A three-helix minibinder against a Nocardioides DUF2087 domain-containing protein, variant by variant

The target is a DUF2087 domain-containing protein from Nocardioides, and the sequence used may be only one domain of it: MEAERTRRQVRRELTDRLMVEYAGAVPAGQVLAAVVRIDRLLSSYHPSAADRMALCEELVRHRLVERIARTHQPRLARAAS
The binder is a 66-residue minibinder, and its starting sequence was: PDEFQIELIELLFRVLIKKAKGSKEQRKLVRKLKKLFEKAAKSSGFKDALEHIVEKLIKLLKELKQ

Modelled complex:
């Protein structure tokens, strides 16, 4: 219970940071959805609390970058290589 | 519950493939793990195999992160 409440606080802080960082590129609602989804995905594995949040941030950042590339230049992203 | 594990594994593979772009050896390892995942998906012990695959993928991701 104490660890769960701390996890929710850390998750909220991560969400707020990413909403600011990706403002103008990804709508805030999409950033929140990605954090919630990936945190839920990681709950099925049960990593340590510290590893979970660090891994969550890395995976969320990767997903947001993929979304930006798909949204802005989906054709050029495939052809630019 | 199985859907969440599969989605996590697929996300991990996409991340690892991108991180391994600069190394043929690392890409080879990621492909081997992908073959193990595909084989495990056909087996009756799929749930236990998924947990091991997730552990290996997370371990590899930490090693590639530097």
């Amino acid at each position: 219970m104490e660890a769960e409440r701390t996890r929710r606080q850390v998750r909220r802080e991560l969400t707020d940071r990413l909403m600011v960082e990706y403002a103008g590129a990804v709508p805030a609602g999409q950033v929140l959805a990605a954090v919630v989804r990936i945190d839920r995905l990681l709950s099925s594995y049960h990593p340590s609390a510290a590893d979970r949040m660090a891994l969550c941030e890395e995976l969320v950042r990767h997903r947001l970058v993929e979304r930006i590339a798909r949204t802005h230049q989906p054709r050029l992203a495939r052809a630019a290589s | 519950p199985d859907e969440f594990q599969i989605e996590l594994i697929e996300l991990l593979f996409r991340v690892l493939i991108k991180k391994a772009k600069g190394s043929k050896e690392q890409r080879k390892l990621v492909r081997k793990l992908k073959k193990l995942f595909e084989k495990a998906a056909k087996s009756s012990g799929f749930k236990d195999a998924l947990e091991h695959i997730v552990e290996k993928l997370i371990k590899l991701l930490k090693e590639l992160k530097q």

The site lies on helical parts of the target and mixes greasy and charged residues. Ile38, Leu41, Leu42, Leu55 and Leu59 supply the nonpolar surface, and Tyr45 adds an aromatic ring. Around them sit the positive Arg37, Arg40 and Arg63, the negative Asp51, Glu58 and Glu66, and His62.

The starting binder met this surface with its first and third helices. On helix 1, Phe4, Leu8, Leu11, Leu12 and Val15 covered the target's leucines, Ile38 and His62, while Glu7 paired with Arg37 and Lys19 with Glu58. Arg14 had a salt bridge to Glu66 but also sat close to the like-charged Arg63. On helix 3, Val54, Glu55 and Ile58 lay against Tyr45, Leu61 rested on Glu58, and Lys62 paired with Asp51. Structures and outcomes alike come from a structure prediction model, not from measurement, and real binding may differ.

The first variant carried Glu7Tyr on helix 1. It is predicted to show weaker binding than the starting design, which stayed the best design so far. Glu7 had formed a salt bridge with the target's Arg37 and leaned on Leu41. Tyrosine has no negative charge to offer Arg37, which may be the cost. The model gave no trustworthy placement for the variant, so its new contacts are unknown.

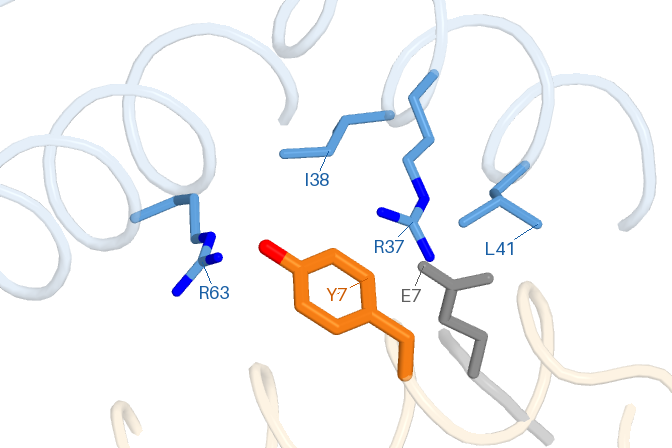
Close-up of Glu7Tyr with the target's Arg37, Ile38, Leu41 and Arg63; the old side chain is gray, the new one orange and the target's residues blue. In every panel, a dashed line is a polar contact in that particular model; the text goes by what most predictions agree on, which may be fewer bonds.

The next variant changed the same residue, this time as Glu7Asn. Edited this way, the binder was expected to bind the target less strongly, and the edit was not kept. Asparagine is polar but uncharged, so the salt bridge to the target's Arg37 could not form, a likely reason for the drop. Here too the predicted pose was too uncertain to read contacts from.

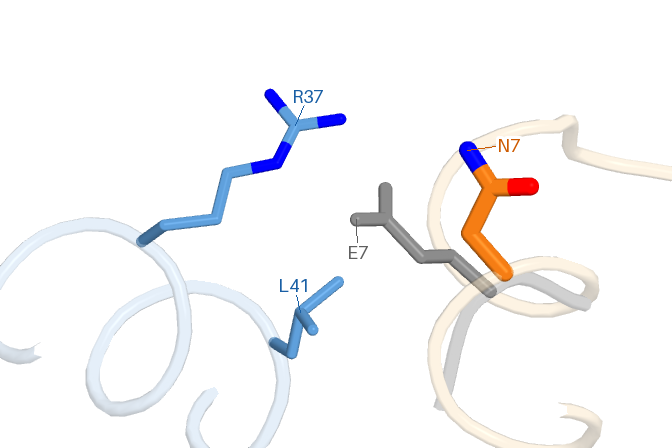
Close-up of Glu7Asn, laid onto the earlier design's pose, with the target's Arg37 and Leu41.

Val15Glu came next, further along helix 1. Relative to the best design so far, it is predicted to bind worse, and Val15 was retained. The valine had packed against the target's Leu59 and His62. A charged glutamate is a poor partner for a leucine, which probably counted against it, though the model did not settle on a pose that would show where the new side chain went.

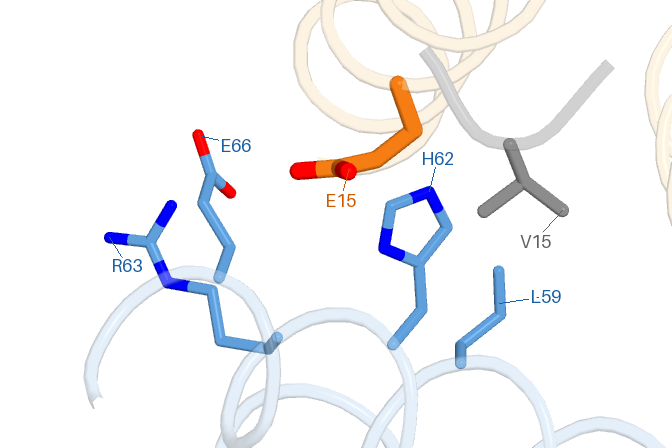
Close-up of Val15Glu with the target's Leu59, His62, Arg63 and Glu66.

Leu61Lys moved the test to helix 3. This variant is expected to show weaker binding than the best design so far, so the leucine stayed. Leu61 had rested against the target's Glu58. A lysine might have been thought to suit that negative charge, yet the prediction went the other way. With no reliable pose for the variant, the contacts cannot say why.

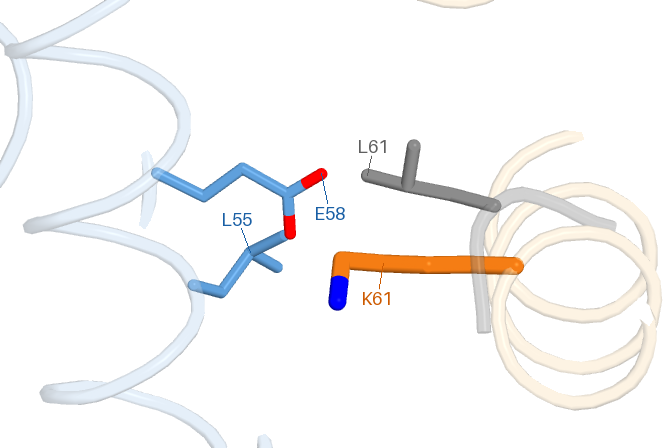
Close-up of Leu61Lys, laid onto the earlier design's pose, with the target's Leu55 and Glu58.

The Glu7Ala/Ile58Leu variant joined an edit on helix 1 to one on helix 3. With both in place, the binder was predicted to bind less strongly, and neither was carried forward. Glu7 had held the target's Arg37, and Ile58 had packed on Tyr45 and Leu55. Alanine cannot make the salt bridge, a plausible part of the loss, but the pair was not separated and the modelled pose was unreliable, so the effect of Ile58Leu remains open.

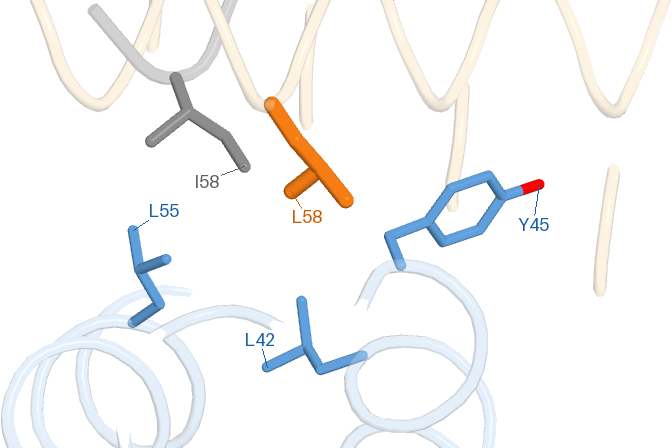
Close-up of Ile58Leu with the target's Leu42, Tyr45 and Leu55.

Val15Ser returned to helix 1. By the model's prediction, it binds worse than the best design so far, which was left unchanged. Serine is smaller and more polar than valine, and so likely a weaker cover for the target's Leu59, one of the two residues Val15 had touched along with His62. The pose was again too doubtful to show the serine's own contacts.

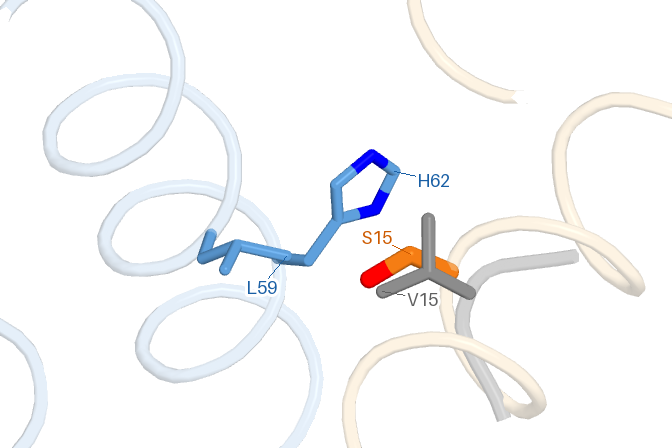
Close-up of Val15Ser with the target's Leu59 and His62.

Val54Leu, on helix 3, lengthened a nonpolar side chain facing the target's Tyr45. The variant is predicted to show stronger binding than the starting design, and it became the best design so far. Valine had packed on Tyr45 and leucine did the same. The listed contacts therefore do not distinguish the two, although the larger side chain may cover more of the ring.

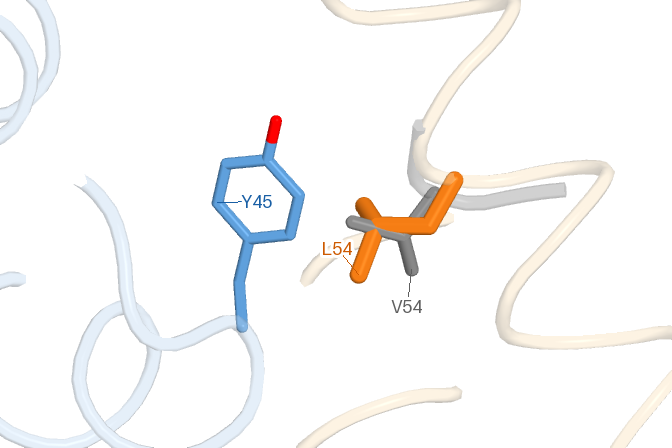
Close-up of Val54Leu with the target's Tyr45.

Lys65Leu was then made near the end of helix 3. With this edit the binder was expected to bind the target more strongly, and Leu65 was carried forward beside Leu54. Both the old lysine and the new leucine lay against the target's Glu58. Elsewhere, the binder's Leu61 moved its packing from Glu58 to Leu55, and Arg14 now packed on Glu66. The added nonpolar surface at this end of the helix may have helped.

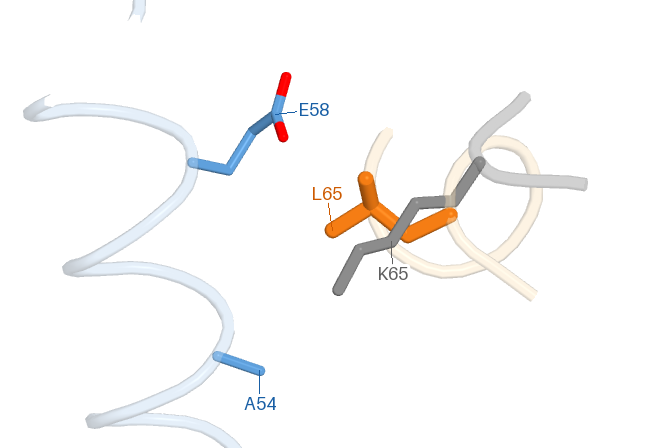
Close-up of Lys65Leu with the target's Ala54 and Glu58.

Val15Ile brought a third replacement at position 15. Relative to the best design so far, it is predicted to bind far worse, and valine was kept. The contacts do not explain this. Isoleucine touched both Leu59 and His62 on the target, where valine in the current design touched only His62, and the binder's Phe4 gained packing on Arg37. The extra bulk may have fitted poorly, but nothing in the contact list shows it.

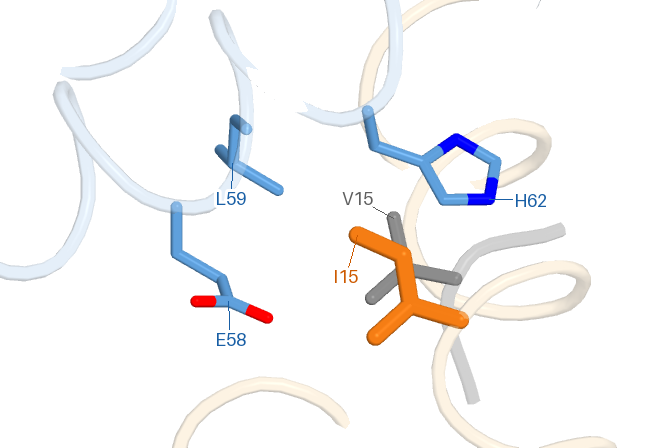
Close-up of Val15Ile with the target's Glu58, Leu59 and His62.

The Gln5Arg/Glu55Phe variant changed two residues at the edge of the interface, one on each contacting helix. It is expected to show weaker binding than the best design so far, and both edits were dropped. Gln5 had only grazed the target's Ser44, and Arg5 only grazed Tyr45. Glu55 had made slight contact with Tyr45, while Phe55 held no lasting contact. Helix 1 also shifted: Leu11 gained His62 and Arg63, and Phe4 exchanged Arg40 for Arg37, but Glu7 lost Leu41 and Leu8 lost Leu42. That lost nonpolar packing may have mattered; which edit was responsible cannot be told.

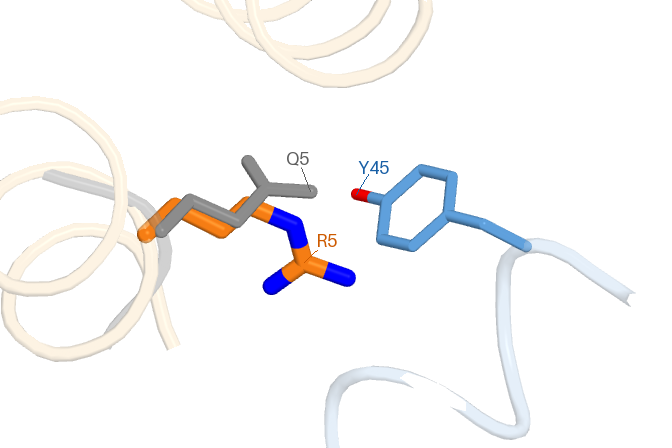
Close-up of Gln5Arg, with the old binder laid onto the new pose, and the target's Tyr45.

Arg14Glu/Leu65Met came next, again pairing the two helices. With both edits, the binder was predicted to bind more strongly, and both were carried forward. Arg14 had held a salt bridge to the target's Glu66; Glu14 instead made a hydrogen bond to His62 and packed on it. Met65 kept the contact with Glu58 and added Ala54, and the binder's Lys18 gained His62. Removing a positive charge from the neighborhood of Arg63 may have helped, but the two edits were never tested apart.

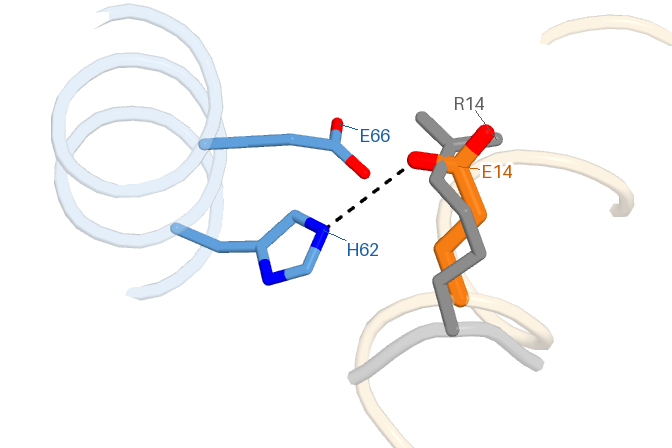
Close-up of Arg14Glu with the target's His62 and Glu66.

Ile9Ala altered a helix 1 residue with no steady contact to the target. Relative to the best design so far, it is predicted to bind better, and Ala9 was kept. The alanine did not touch the target either, so any benefit was indirect. In the new model, Gln5 packed on Ser44 and its side chain hydrogen-bonded to that residue's backbone, while Phe4 gained Arg37. These contacts may contribute, though why the edit brought them about is unclear.

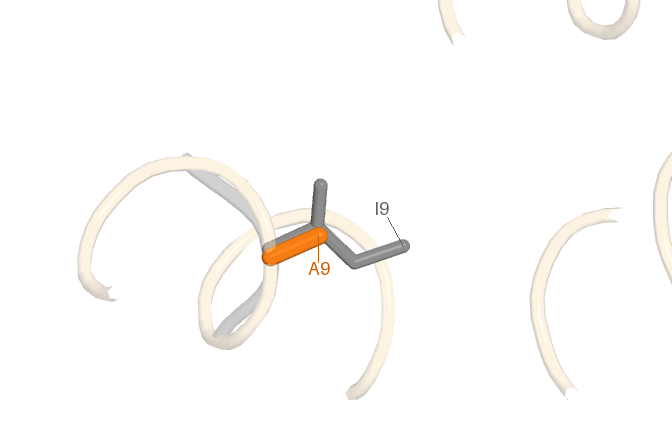
Close-up of Ile9Ala, with no target residue close enough to be drawn.

The Leu54Phe/Glu55Gln variant changed neighboring residues on helix 3. It is predicted to show far weaker binding than the best design so far, so Leu54 and Glu55 stayed. Phe54 still packed on the target's Tyr45, but Gln55 lost the slight touch Glu55 had made. Gln5 let go of Ser44, and Leu8 traded Leu42 for Tyr45. The larger ring at position 54 may have disturbed the fit, but the two edits cannot be judged apart.

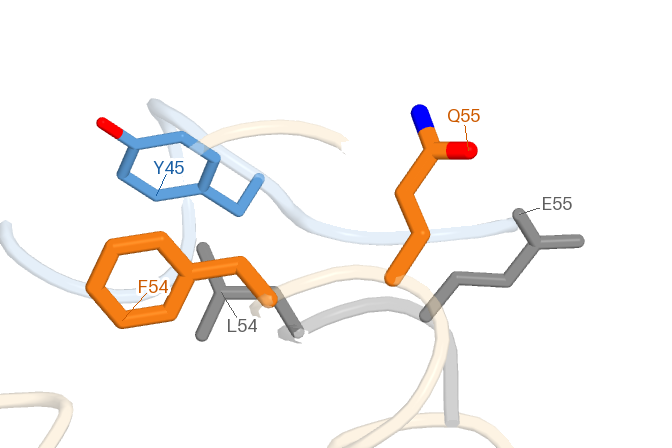
Close-up of Leu54Phe/Glu55Gln with the target's Tyr45.

Leu61Trp put a large aromatic side chain at a position tested earlier with lysine. Edited this way, the binder was expected to bind the target less strongly, and Leu61 remained. Trp61 kept Leu55 and gained both packing on Ala54 and a hydrogen bond to Glu58. Yet the binder's Leu11 and Leu12 both lost Leu59, and Met65 lost Ala54. Tryptophan's size probably cost more packing around it than it added.

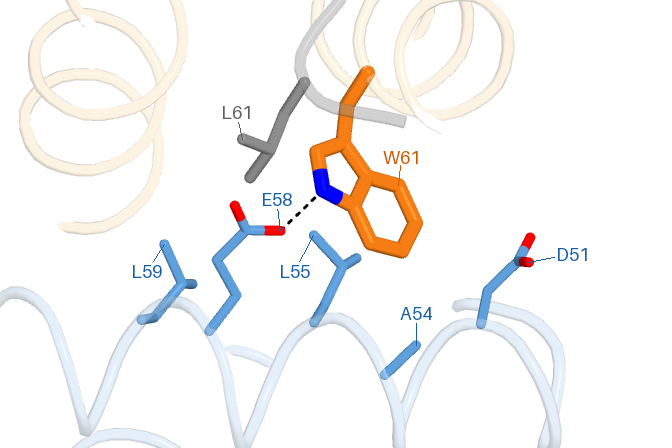
Close-up of Leu61Trp with the target's Asp51, Ala54, Leu55, Glu58 and Leu59.

Met65Glu placed a negative charge near the end of helix 3. Relative to the best design so far, it is predicted to bind far worse, and methionine was kept. Met65 had packed on the target's Ala54 and Glu58. Glu65 stayed against Glu58, where two negative charges likely repel. Val15 also lost Leu59, and Leu61 lost Leu55.

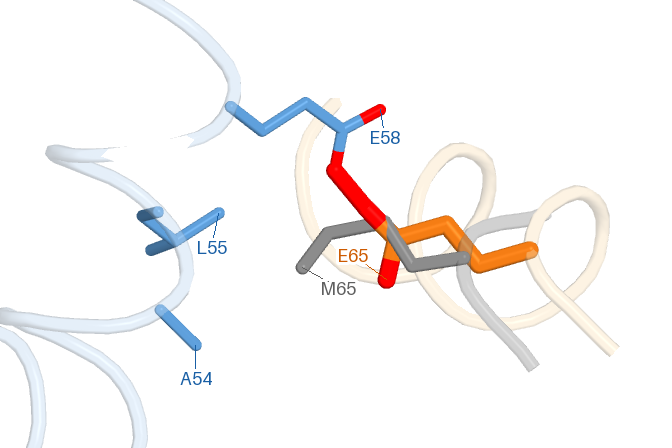
Close-up of Met65Glu with the target's Ala54, Leu55 and Glu58.

Glu55Leu tested position 55 by itself. This variant is expected to show weaker binding than the best design so far, and the glutamate stayed. Leu55 on the binder lost the light touch on the target's Tyr45. Gln5 gave up Ser44 for a hydrogen bond to Tyr45, while Leu8 gained Tyr45 and Leu61 gained Leu59. With contacts both won and lost, the list gives no clear reason for the predicted decline.

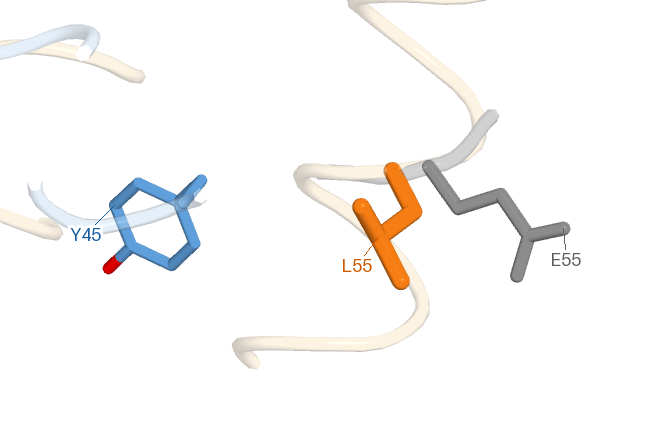
Close-up of Glu55Leu with the target's Tyr45.

The overall best was therefore the Ile9Ala variant, which also carried Val54Leu, Arg14Glu and methionine in place of the original Lys65. It was predicted to bind far better than the starting design, with a confidently modelled interface. Its sequence was: PDEFQIELAELLFEVLIKKAKGSKEQRKLVRKLKKLFEKAAKSSGFKDALEHILEKLIKLLKELMQ

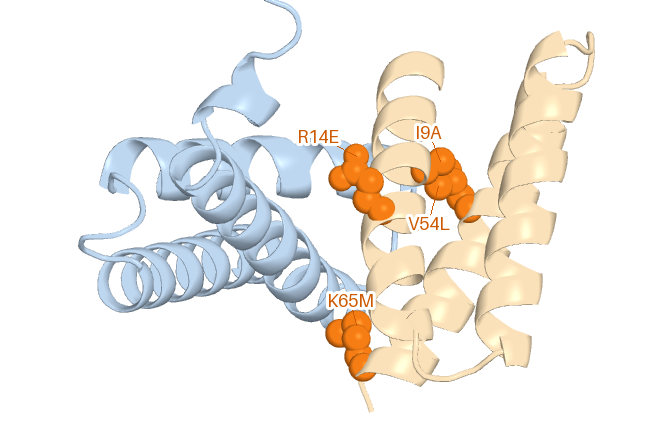
The whole final complex, with the target pale blue, the binder pale orange and the side chains that differ from the start shown as orange spheres.

For this target, the predictions favor a nonpolar core framed by well-matched charges. On helix 1, Phe4, Leu8, Leu11 and Leu12 cover the greasy surface around Leu41, Leu42, Ile38 and Leu59; none was itself edited. Position 7 favors glutamate opposite Arg37, since tyrosine and asparagine both fared worse, as did alanine alongside a second edit. Position 15 favors valine over serine, glutamate and even isoleucine, so it seems sensitive to size as well as polarity. Glutamate at position 14 can engage His62, though its predicted benefit was seen only together with Leu65Met. Lys19 and Lys62, facing Glu58 and Asp51, look worth keeping but were not tested.

On helix 3, position 54 favors leucine over valine against Tyr45; phenylalanine fared far worse, but only alongside Glu55Gln. Position 61 favors leucine over both lysine and tryptophan. Position 65 favors an uncharged, nonpolar side chain: leucine improved on lysine, methionine was kept as part of a pair, and glutamate beside Glu58 was sharply unfavorable. The predictions favor leaving Glu55 alone, although its slight contact does not explain why. The things to avoid are losing the charge opposite Arg37, adding negative charge near Glu58, and forcing bulk into positions 15 and 61. Ile9Ala adds a caution: a residue that never touches the target can still change the predicted outcome.